# YkgJ-family cysteine cluster protein: nanobody interface notes

## Target and site

The target is a YkgJ-family cysteine cluster protein from Myxococcia; the sequence used may be only one domain of it.

Target sequence: MTFDCQACGACCCNPRENRAEGYRDYVLVEPGARLLRRLRILDRYTVVNAQGERHLKLAGNDERCAALEGSLGKRVRCAIYRDRPAGCRKIEPGDARCLIARADYGLP

The site combines helix and loop surfaces. Ala96, Leu99, Ile100 and Ala103 of the target form a greasy patch. Nearby are acidic Glu21, basic Lys90 and Arg97, and a loop containing Tyr23, Tyr26 and Val27.

The binder is a nanobody, a single antibody domain that binds mainly through three loops, CDR1 to CDR3.

Starting binder: QVQLVESGGGLVQAGGSLRLSCAASGSTVSRYIMGWYRQAPGKQRDFLAVILRGGTGLYADSVKGRFTISRDNAKNTAYLQMNSLKVEDTAVYYCAAFLRRGLGEDYWGQGTQVTVSS

A model of the two together, with the target as the first chain:
Amino acid sequence: MTFDCQACGACCCNPRENRAEGYRDYVLVEPGARLLRRLRILDRYTVVNAQGERHLKLAGNDERCAALEGSLGKRVRCAIYRDRPAGCRKIEPGDARCLIARADYGLP
Amino acid sequence: QVQLVESGGGLVQAGGSLRLSCAASGSTVSRYIMGWYRQAPGKQRDFLAVILRGGTGLYADSVKGRFTISRDNAKNTAYLQMNSLKVEDTAVYYCAAFLRRGLGEDYWGQGTQVTVSS
Repeated sequence: MTFDCQACGACCCNPRENRAEGYRDYVLVEPGARLLRRLRILDRYTVVNAQGERHLKLAGNDERCAALEGSLGKRVRCAIYRDRPAGCRKIEPGDARCLIARADYGLP
Repeated sequence: QVQLVESGGGLVQAGGSLRLSCAASGSTVSRYIMGWYRQAPGKQRDFLAVILRGGTGLYADSVKGRFTISRDNAKNTAYLQMNSLKVEDTAVYYCAAFLRRGLGEDYWGQGTQVTVSS
């Protein structure tokens, strides 16, 4: 099966279990991440939690990554693709986290 | 922290079956999404199956219909039932546990060898 991430976007959204628990610290922005050097957009796409840990900002009722543009399951793009934290790069099309995310959002 | 130990690997004839077990200690498997992967020499690690906390199994296309993932939370163990085995299934099989929160640390077992002879 071929996976088209620009027609999906599910793994850029807070997992169902996280949403059910009110947990929003989904993707850590690790020390040394390229995004940390992009000072002009840092507050736009990240948030710092009470423990001082920086994470990608979630937005909307579906708790999608603030950098995810477009319509889930139809046409999406990441506004910060080249600067994605390591966690985003760990998810390969068709792997466990990809399939889990697609199941969470009812995508094939 | 959780420690995972796979068992049940071995030599089996093509067409045969094996059941792999993944025993957990240090934490309960009910907290985790549990998965099975394999790696043949010189190849990338392949995703096979995951089981969600609610018991739903999700499978890679290459093993759908032949492999079944399950868990027994009372025994703190996850399983992979492998049927209709092929020589191409020969690999080291790994159990993994994923925290539902964040894209943080994944936990892996040491692996168990499965060899399918023709």

Both chains are numbered sequentially, not by an antibody scheme. At the start, the binder's Ile33, Phe47, Val50, Leu52, Leu58 and Phe98 covered the greasy patch. Its Arg53, Arg100 and Arg101 paired with the target's Glu21, its Asp106 paired with Arg97, and its Leu103 sat among Tyr26, Val27, Gly87, Ile91 and Arg97.

All structures and binding changes here come from a computer model judging predicted interfaces; none was measured. Each round altered the incumbent, the best design so far.

## Round 1: p.Leu58Arg

Leu58, in the binder's CDR2, rested on the target's Leu99, Ile100 and Ala103. Per the model, binding after p.Leu58Arg, relative to the incumbent, moved downward, and the mutation was dropped. The model settled on no reliable pose, so the new contacts are unknown. A likely reason is that a charged side chain replaced a greasy one on a greasy patch.

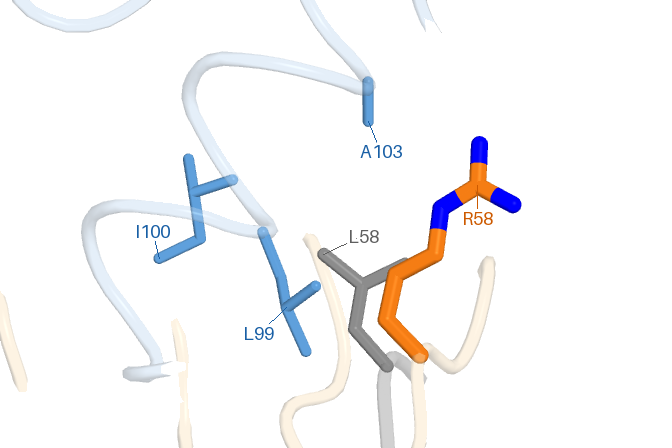
p.Leu58Arg near the target's Leu99, Ile100 and Ala103, with the old side chain in gray, the new one in orange and target residues in blue. Each close-up shows one of several predicted models, with close polar atoms joined by dashes; some don't hold up in repeat predictions, and the text doesn't count them.

## Round 2: p.Leu58Trp

The same leucine, with the same three target neighbours, was changed to a large aromatic residue. What happened to predicted binding with p.Leu58Trp is that it went down, so Leu58 stayed. Again, no trustworthy placement emerged. Tryptophan is also largely hydrophobic, so its bulk may have been the problem.

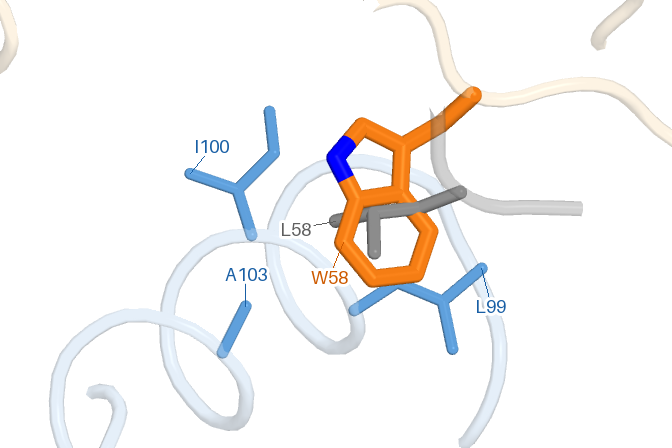
p.Leu58Trp near the target's Leu99, Ile100 and Ala103.

## Round 3: p.Leu58Glu

This mutation put a negative charge where Leu58 had covered Leu99, Ile100 and Ala103 of the target. The p.Leu58Glu variant was predicted to bind less strongly, and the incumbent was kept. Its interface could not be modelled with confidence. As with arginine, a charge probably suited this hydrophobic surface poorly.

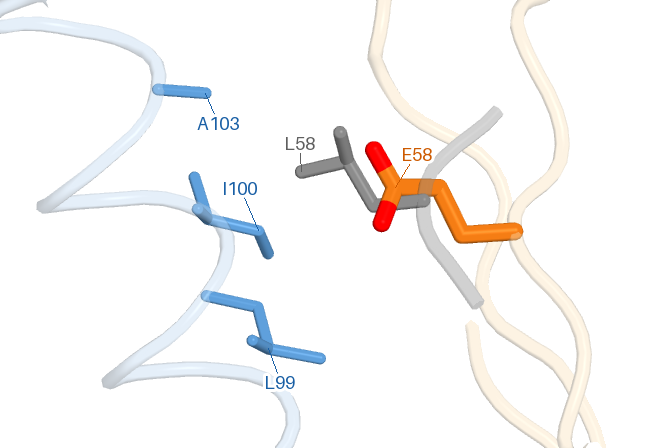
p.Leu58Glu near the target's Leu99, Ile100 and Ala103.

## Round 4: p.Gly102Phe

Gly102, in the binder's CDR3, made only marginal contact with the target's Tyr23, Asp25 and Tyr26. p.Gly102Phe vs. the incumbent: predicted to be about equivalent, so it was not carried forward. Phe102 reached the target's Leu28, and its backbone hydrogen-bonded to Arg97. Elsewhere, the binder's Arg53 gained a salt bridge with Glu17, and the backbone of its Leu99 a hydrogen bond to the target's Arg97. The contacts do not explain why these additions brought no predicted gain.

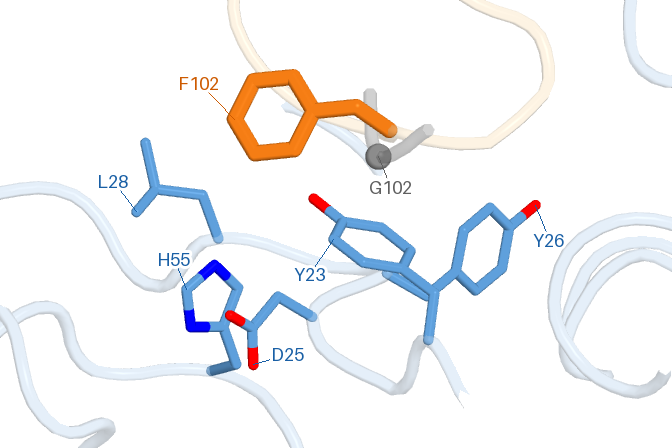
p.Gly102Phe with the target's Tyr23, Asp25, Tyr26, Leu28 and His55.

## Round 5: p.Leu52Tyr

Leu52, in CDR2, lay against the target's Ile100. Per the model, binding after p.Leu52Tyr, relative to the incumbent, moved downward, and Leu52 was retained. The new tyrosine could not be placed reliably. It is larger and more polar than leucine, and either trait may have disturbed the fit against isoleucine.

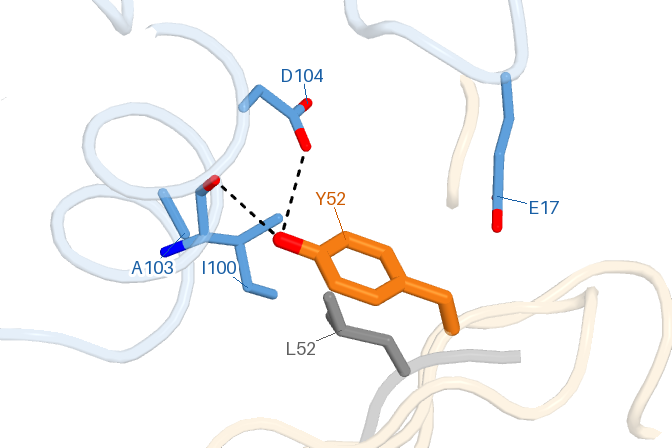
p.Leu52Tyr with the target's Glu17, Ile100, Ala103 and Asp104.

## Round 6: p.Arg100Gly/p.Asp106Ser

Two CDR3 residues changed together. Arg100 had a salt bridge with the target's Glu21, and Asp106 had one with its Arg97. What happened to predicted binding with the pair is that it went down, so neither mutation was kept. No dependable pose was obtained. Both replacements are uncharged, so the loss of ionic pairing is a plausible cause, but this round cannot say which change mattered.

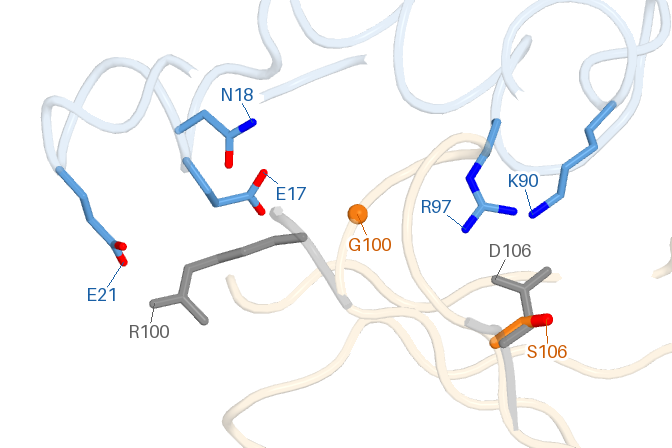
p.Arg100Gly/p.Asp106Ser laid onto the earlier design's pose, with the target's Glu17, Asn18, Glu21, Lys90 and Arg97.

## Round 7: p.Arg100Ser

Here Arg100, the partner of the target's Glu21, was changed alone, and Asp106 was left in place. The p.Arg100Ser variant was predicted to bind more strongly and became the new incumbent. Ser100 touched the target's Pro15 and hydrogen-bonded to Glu17. The binder's Arg53 also packed against Glu17, and its Leu99 backbone hydrogen-bonded to the target's Arg97. Small, polar serine may simply have fitted well, while Arg53 and Arg101 still supplied positive charge for Glu21.

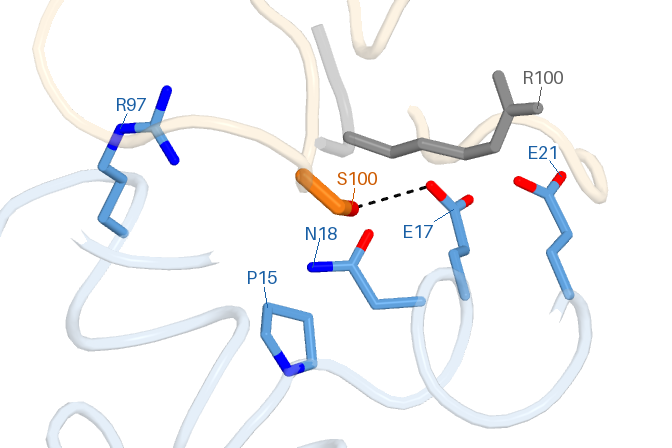
p.Arg100Ser with the target's Pro15, Glu17, Asn18, Glu21 and Arg97.

## Round 8: p.Arg101Pro

Arg101, in CDR3, had a salt bridge with the target's Glu21, packed on Tyr23 and hydrogen-bonded to Asn18 through its backbone. p.Arg101Pro vs. the incumbent: far weaker, by prediction, so Arg101 stayed. The model found no pose worth trusting. Proline has no charge to offer Glu21, which probably contributed.

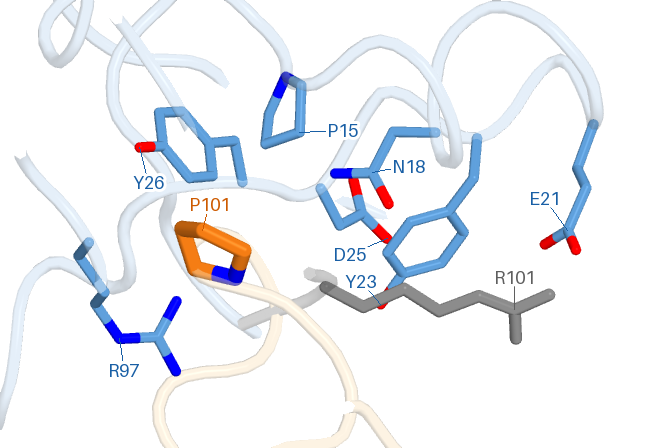
p.Arg101Pro laid onto the earlier design's pose, with the target's Pro15, Asn18, Glu21, Tyr23, Asp25, Tyr26 and Arg97.

## Round 9: p.Leu58Arg, with Ser100 present

The first round's mutation was repeated in the Ser100 background, where Leu58 still covered the target's Leu99, Ile100 and Ala103. Per the model, binding after p.Leu58Arg, relative to the incumbent, moved sharply downward, and the mutation was set aside. The arginine's position remained unresolved. The earlier explanation still fits: a charge was probably a poor match for the greasy patch.

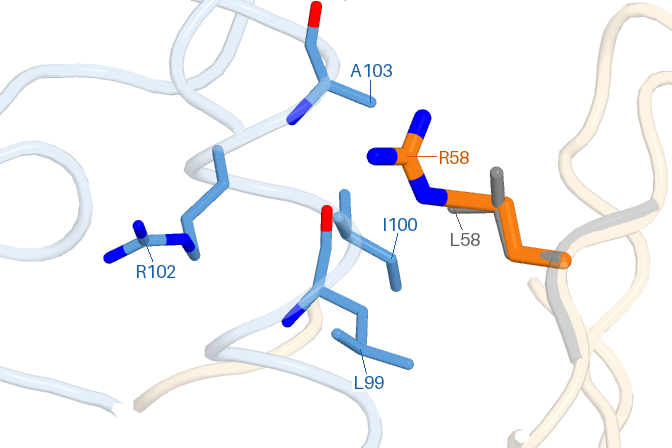
p.Leu58Arg laid onto the earlier design's pose, with the target's Leu99, Ile100, Arg102 and Ala103.

## Round 10: p.Leu52Asn

Leu52, still resting on the target's Ile100, was changed to a polar residue. What happened to predicted binding with p.Leu52Asn is that it went down, so the leucine stayed. Asn52 still touched Ile100, but the whole pose shifted. The binder's Ser100 backbone gained a hydrogen bond to the target's Arg97, and Arg101 gained contacts with Cys11. In exchange, Phe47 lost Asp95, Phe98 lost Ile100, and the Arg101 backbone lost Asn18. Polar asparagine was probably a poorer partner for isoleucine.

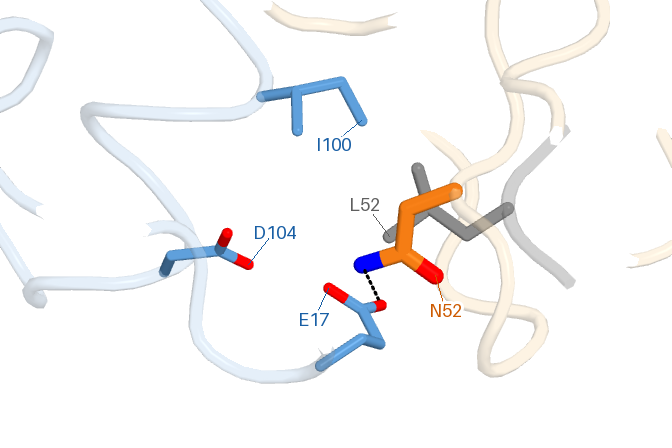
p.Leu52Asn with the target's Glu17, Ile100 and Asp104.

## Round 11: p.Arg101Leu/p.Leu103Trp

Arg101 was linked to the target's Asn18 and Glu21 and packed on Tyr23. Leu103 packed on Tyr26, Val27, Gly87, Ile91 and Arg97, and shared a backbone-to-backbone hydrogen bond with Tyr26. The p.Arg101Leu/p.Leu103Trp variant was predicted to bind much less strongly, and both original residues were kept. Neither new side chain could be located with confidence. Losing the charge opposite Glu21 is a likely factor, but any effect of the bulky tryptophan cannot be separated from it.

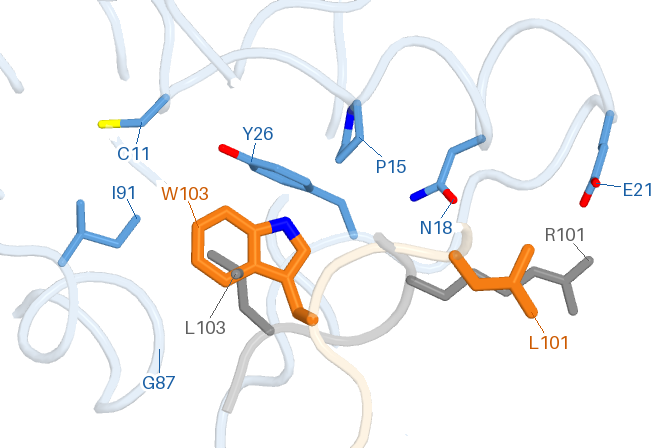
p.Arg101Leu/p.Leu103Trp with the target's Cys11, Pro15, Asn18, Glu21, Tyr26, Gly87 and Ile91.

## Round 12: p.Arg101Asp

This mutation reversed the charge of the residue paired with the target's Glu21. p.Arg101Asp vs. the incumbent: far weaker, the model predicted, so Arg101 was retained. The pose was too uncertain to yield contacts. Aspartate and glutamate are both negative, so repulsion probably replaced attraction.

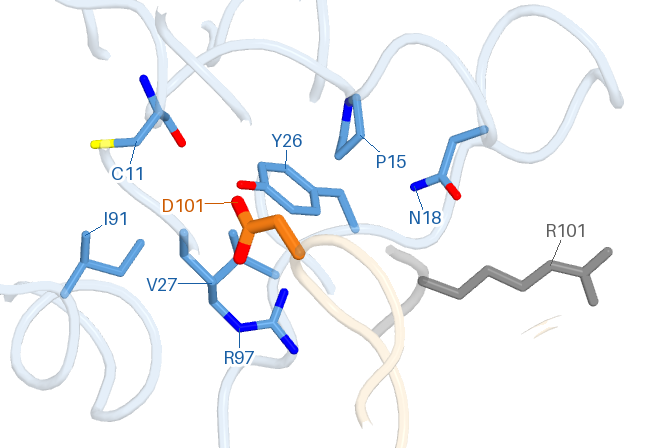
p.Arg101Asp laid onto the earlier design's pose, with the target's Cys11, Pro15, Asn18, Tyr26, Val27, Ile91 and Arg97.

## Round 13: p.Leu52Glu

Leu52, the neighbour of the target's Ile100, was changed to an acidic residue. Per the model, binding after p.Leu52Glu, relative to the incumbent, moved downward, and the mutation was not adopted. Glu52 kept touching Ile100 and formed a salt bridge with Arg16, but it also sat close to Asp104, another negative charge. The binder's Arg101 lost its links to Asn18 and Glu21 while touching Tyr26, Asp106 gained a salt bridge with Lys90, and Phe98 lost Ile100. The crowding of like charges may have outweighed the new pairing.

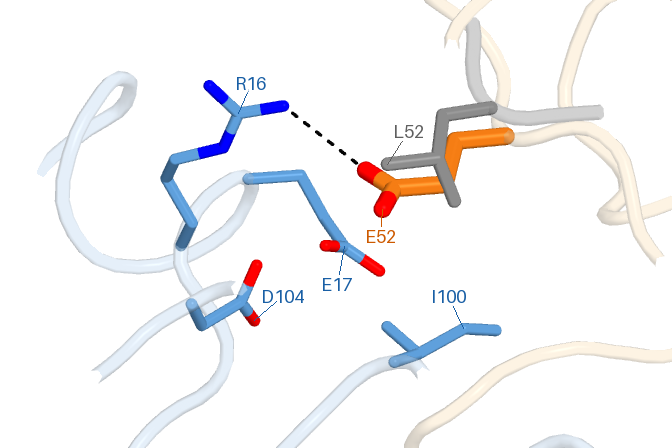
p.Leu52Glu with the target's Arg16, Glu17, Ile100 and Asp104.

## Round 14: p.Ile33Pro

Ile33, in CDR1, packed on the target's Ile100. What happened to predicted binding with p.Ile33Pro is that it went up, making this the new incumbent, with Ser100 still in place. Pro33 kept the Ile100 contact. The binder's Tyr37 now packed on Ala96 and hydrogen-bonded to its backbone, while Leu103 reached Cys88. Arg53 lost its salt bridge with Glu21, and Leu58 kept only Leu99. Proline is still nonpolar, which suits Ile100, and the contacts at Ala96 may have helped.

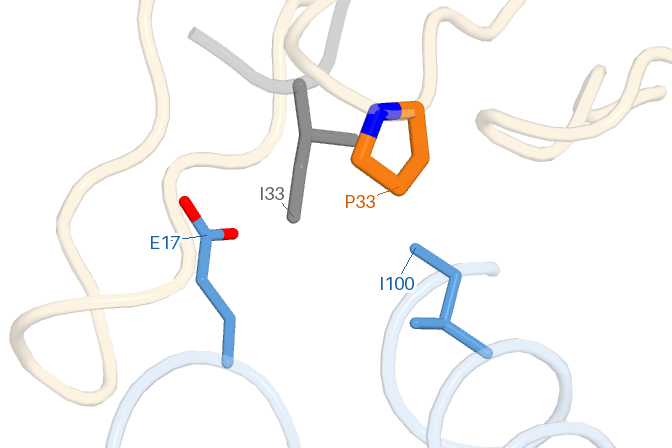
p.Ile33Pro with the target's Glu17 and Ile100.

## Round 15: p.Phe98Leu

Phe98, in CDR3, packed on the target's Ala96, Arg97 and Ile100. The p.Phe98Leu variant was predicted to bind far less strongly, so the phenylalanine stayed. Leu98 only grazed those three residues, and the binder's Tyr37 and Val50 lost their contacts with Ala96. Leucine is hydrophobic too, but it is smaller and lacks the aromatic ring, so it probably filled the space less well.

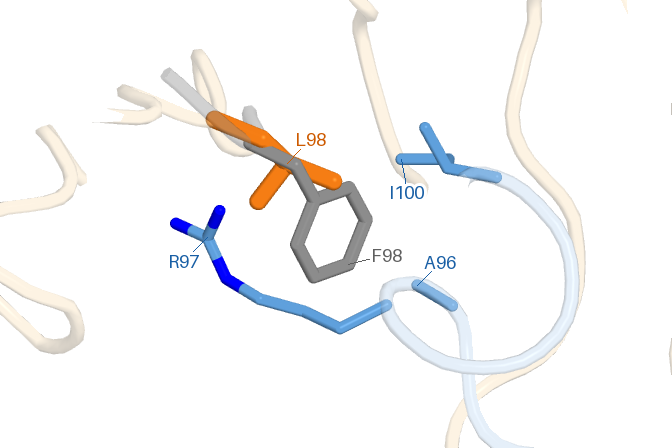
p.Phe98Leu with the target's Ala96, Arg97 and Ile100.

## Round 16: p.Leu58Arg/p.Leu103Pro

By now Leu58 touched only the target's Leu99. Leu103 packed on Tyr26, Val27, Gly87, Cys88 and Ile91, and still shared its backbone hydrogen bond with Tyr26. p.Leu58Arg/p.Leu103Pro vs. the incumbent: stronger, by prediction, and both mutations were carried forward. Arg58 kept Leu99, and Pro103 kept all its packing partners except Cys88 but lost the backbone bond. The binder's Tyr32 gained Glu17. Arg53 packed on Arg16 despite their like charges, and the backbones of Leu99 and Ser100 lost hydrogen bonds to Arg97 and Asn18 respectively. With Leu58 already making fewer contacts, replacing it may have cost less than before, but the pair does not show which mutation helped.

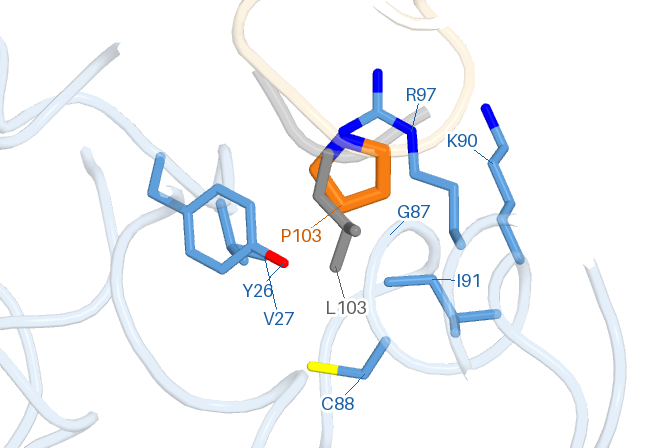
p.Leu103Pro with the target's Tyr26, Val27, Gly87, Cys88, Lys90, Ile91 and Arg97.

## The best design

The best design carried p.Ile33Pro/p.Leu58Arg/p.Arg100Ser/p.Leu103Pro. It was predicted to bind far more strongly than the start, through an interface modelled with confidence.

Final binder: QVQLVESGGGLVQAGGSLRLSCAASGSTVSRYPMGWYRQAPGKQRDFLAVILRGGTGRYADSVKGRFTISRDNAKNTAYLQMNSLKVEDTAVYYCAAFLSRGPGEDYWGQGTQVTVSS

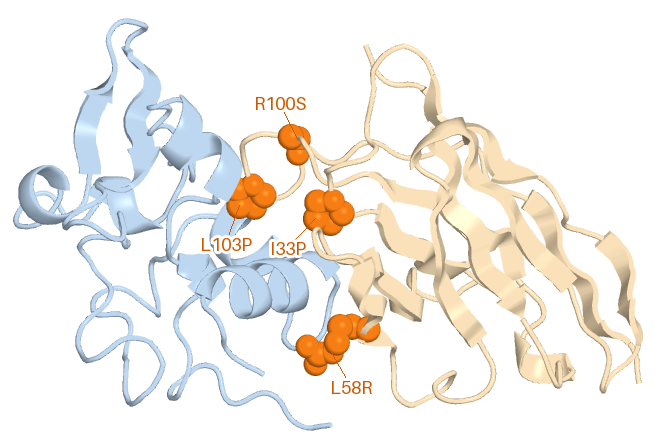
The whole final complex, with the target in pale blue, the binder in pale orange and the side chains that differ from the start as orange spheres.

## What this target wants from a binder

The predictions favored a greasy centre with well-placed charges around it. At position 52, leucine against the target's Ile100 was favored over tyrosine, asparagine and glutamate. At 98, phenylalanine was strongly preferred to leucine. At 33, nonpolar proline was preferred to isoleucine.

Arg101, facing Glu21, was the clearest charge requirement: proline and aspartate were each predicted to be far worse, as was leucine when paired with a change at 103. Position 100 did not seem to need a positive charge, and serine was favored there. Asp106, opposite Arg97, looks worth keeping, but it was only tested alongside a change at 100.

Position 58 seemed to depend on its surroundings. Arginine fared badly there twice, yet was part of an improved pair once Pro33 was present and position 103 also changed. Tryptophan and glutamate did worse in the original background. Proline at 103 is promising but was never tested alone, and filling position 102 with phenylalanine brought no clear change.

The predictions therefore advise against removing or reversing the charge at 101, shrinking the aromatic residue at 98, or replacing Leu52 with the bulkier or more polar residues tried.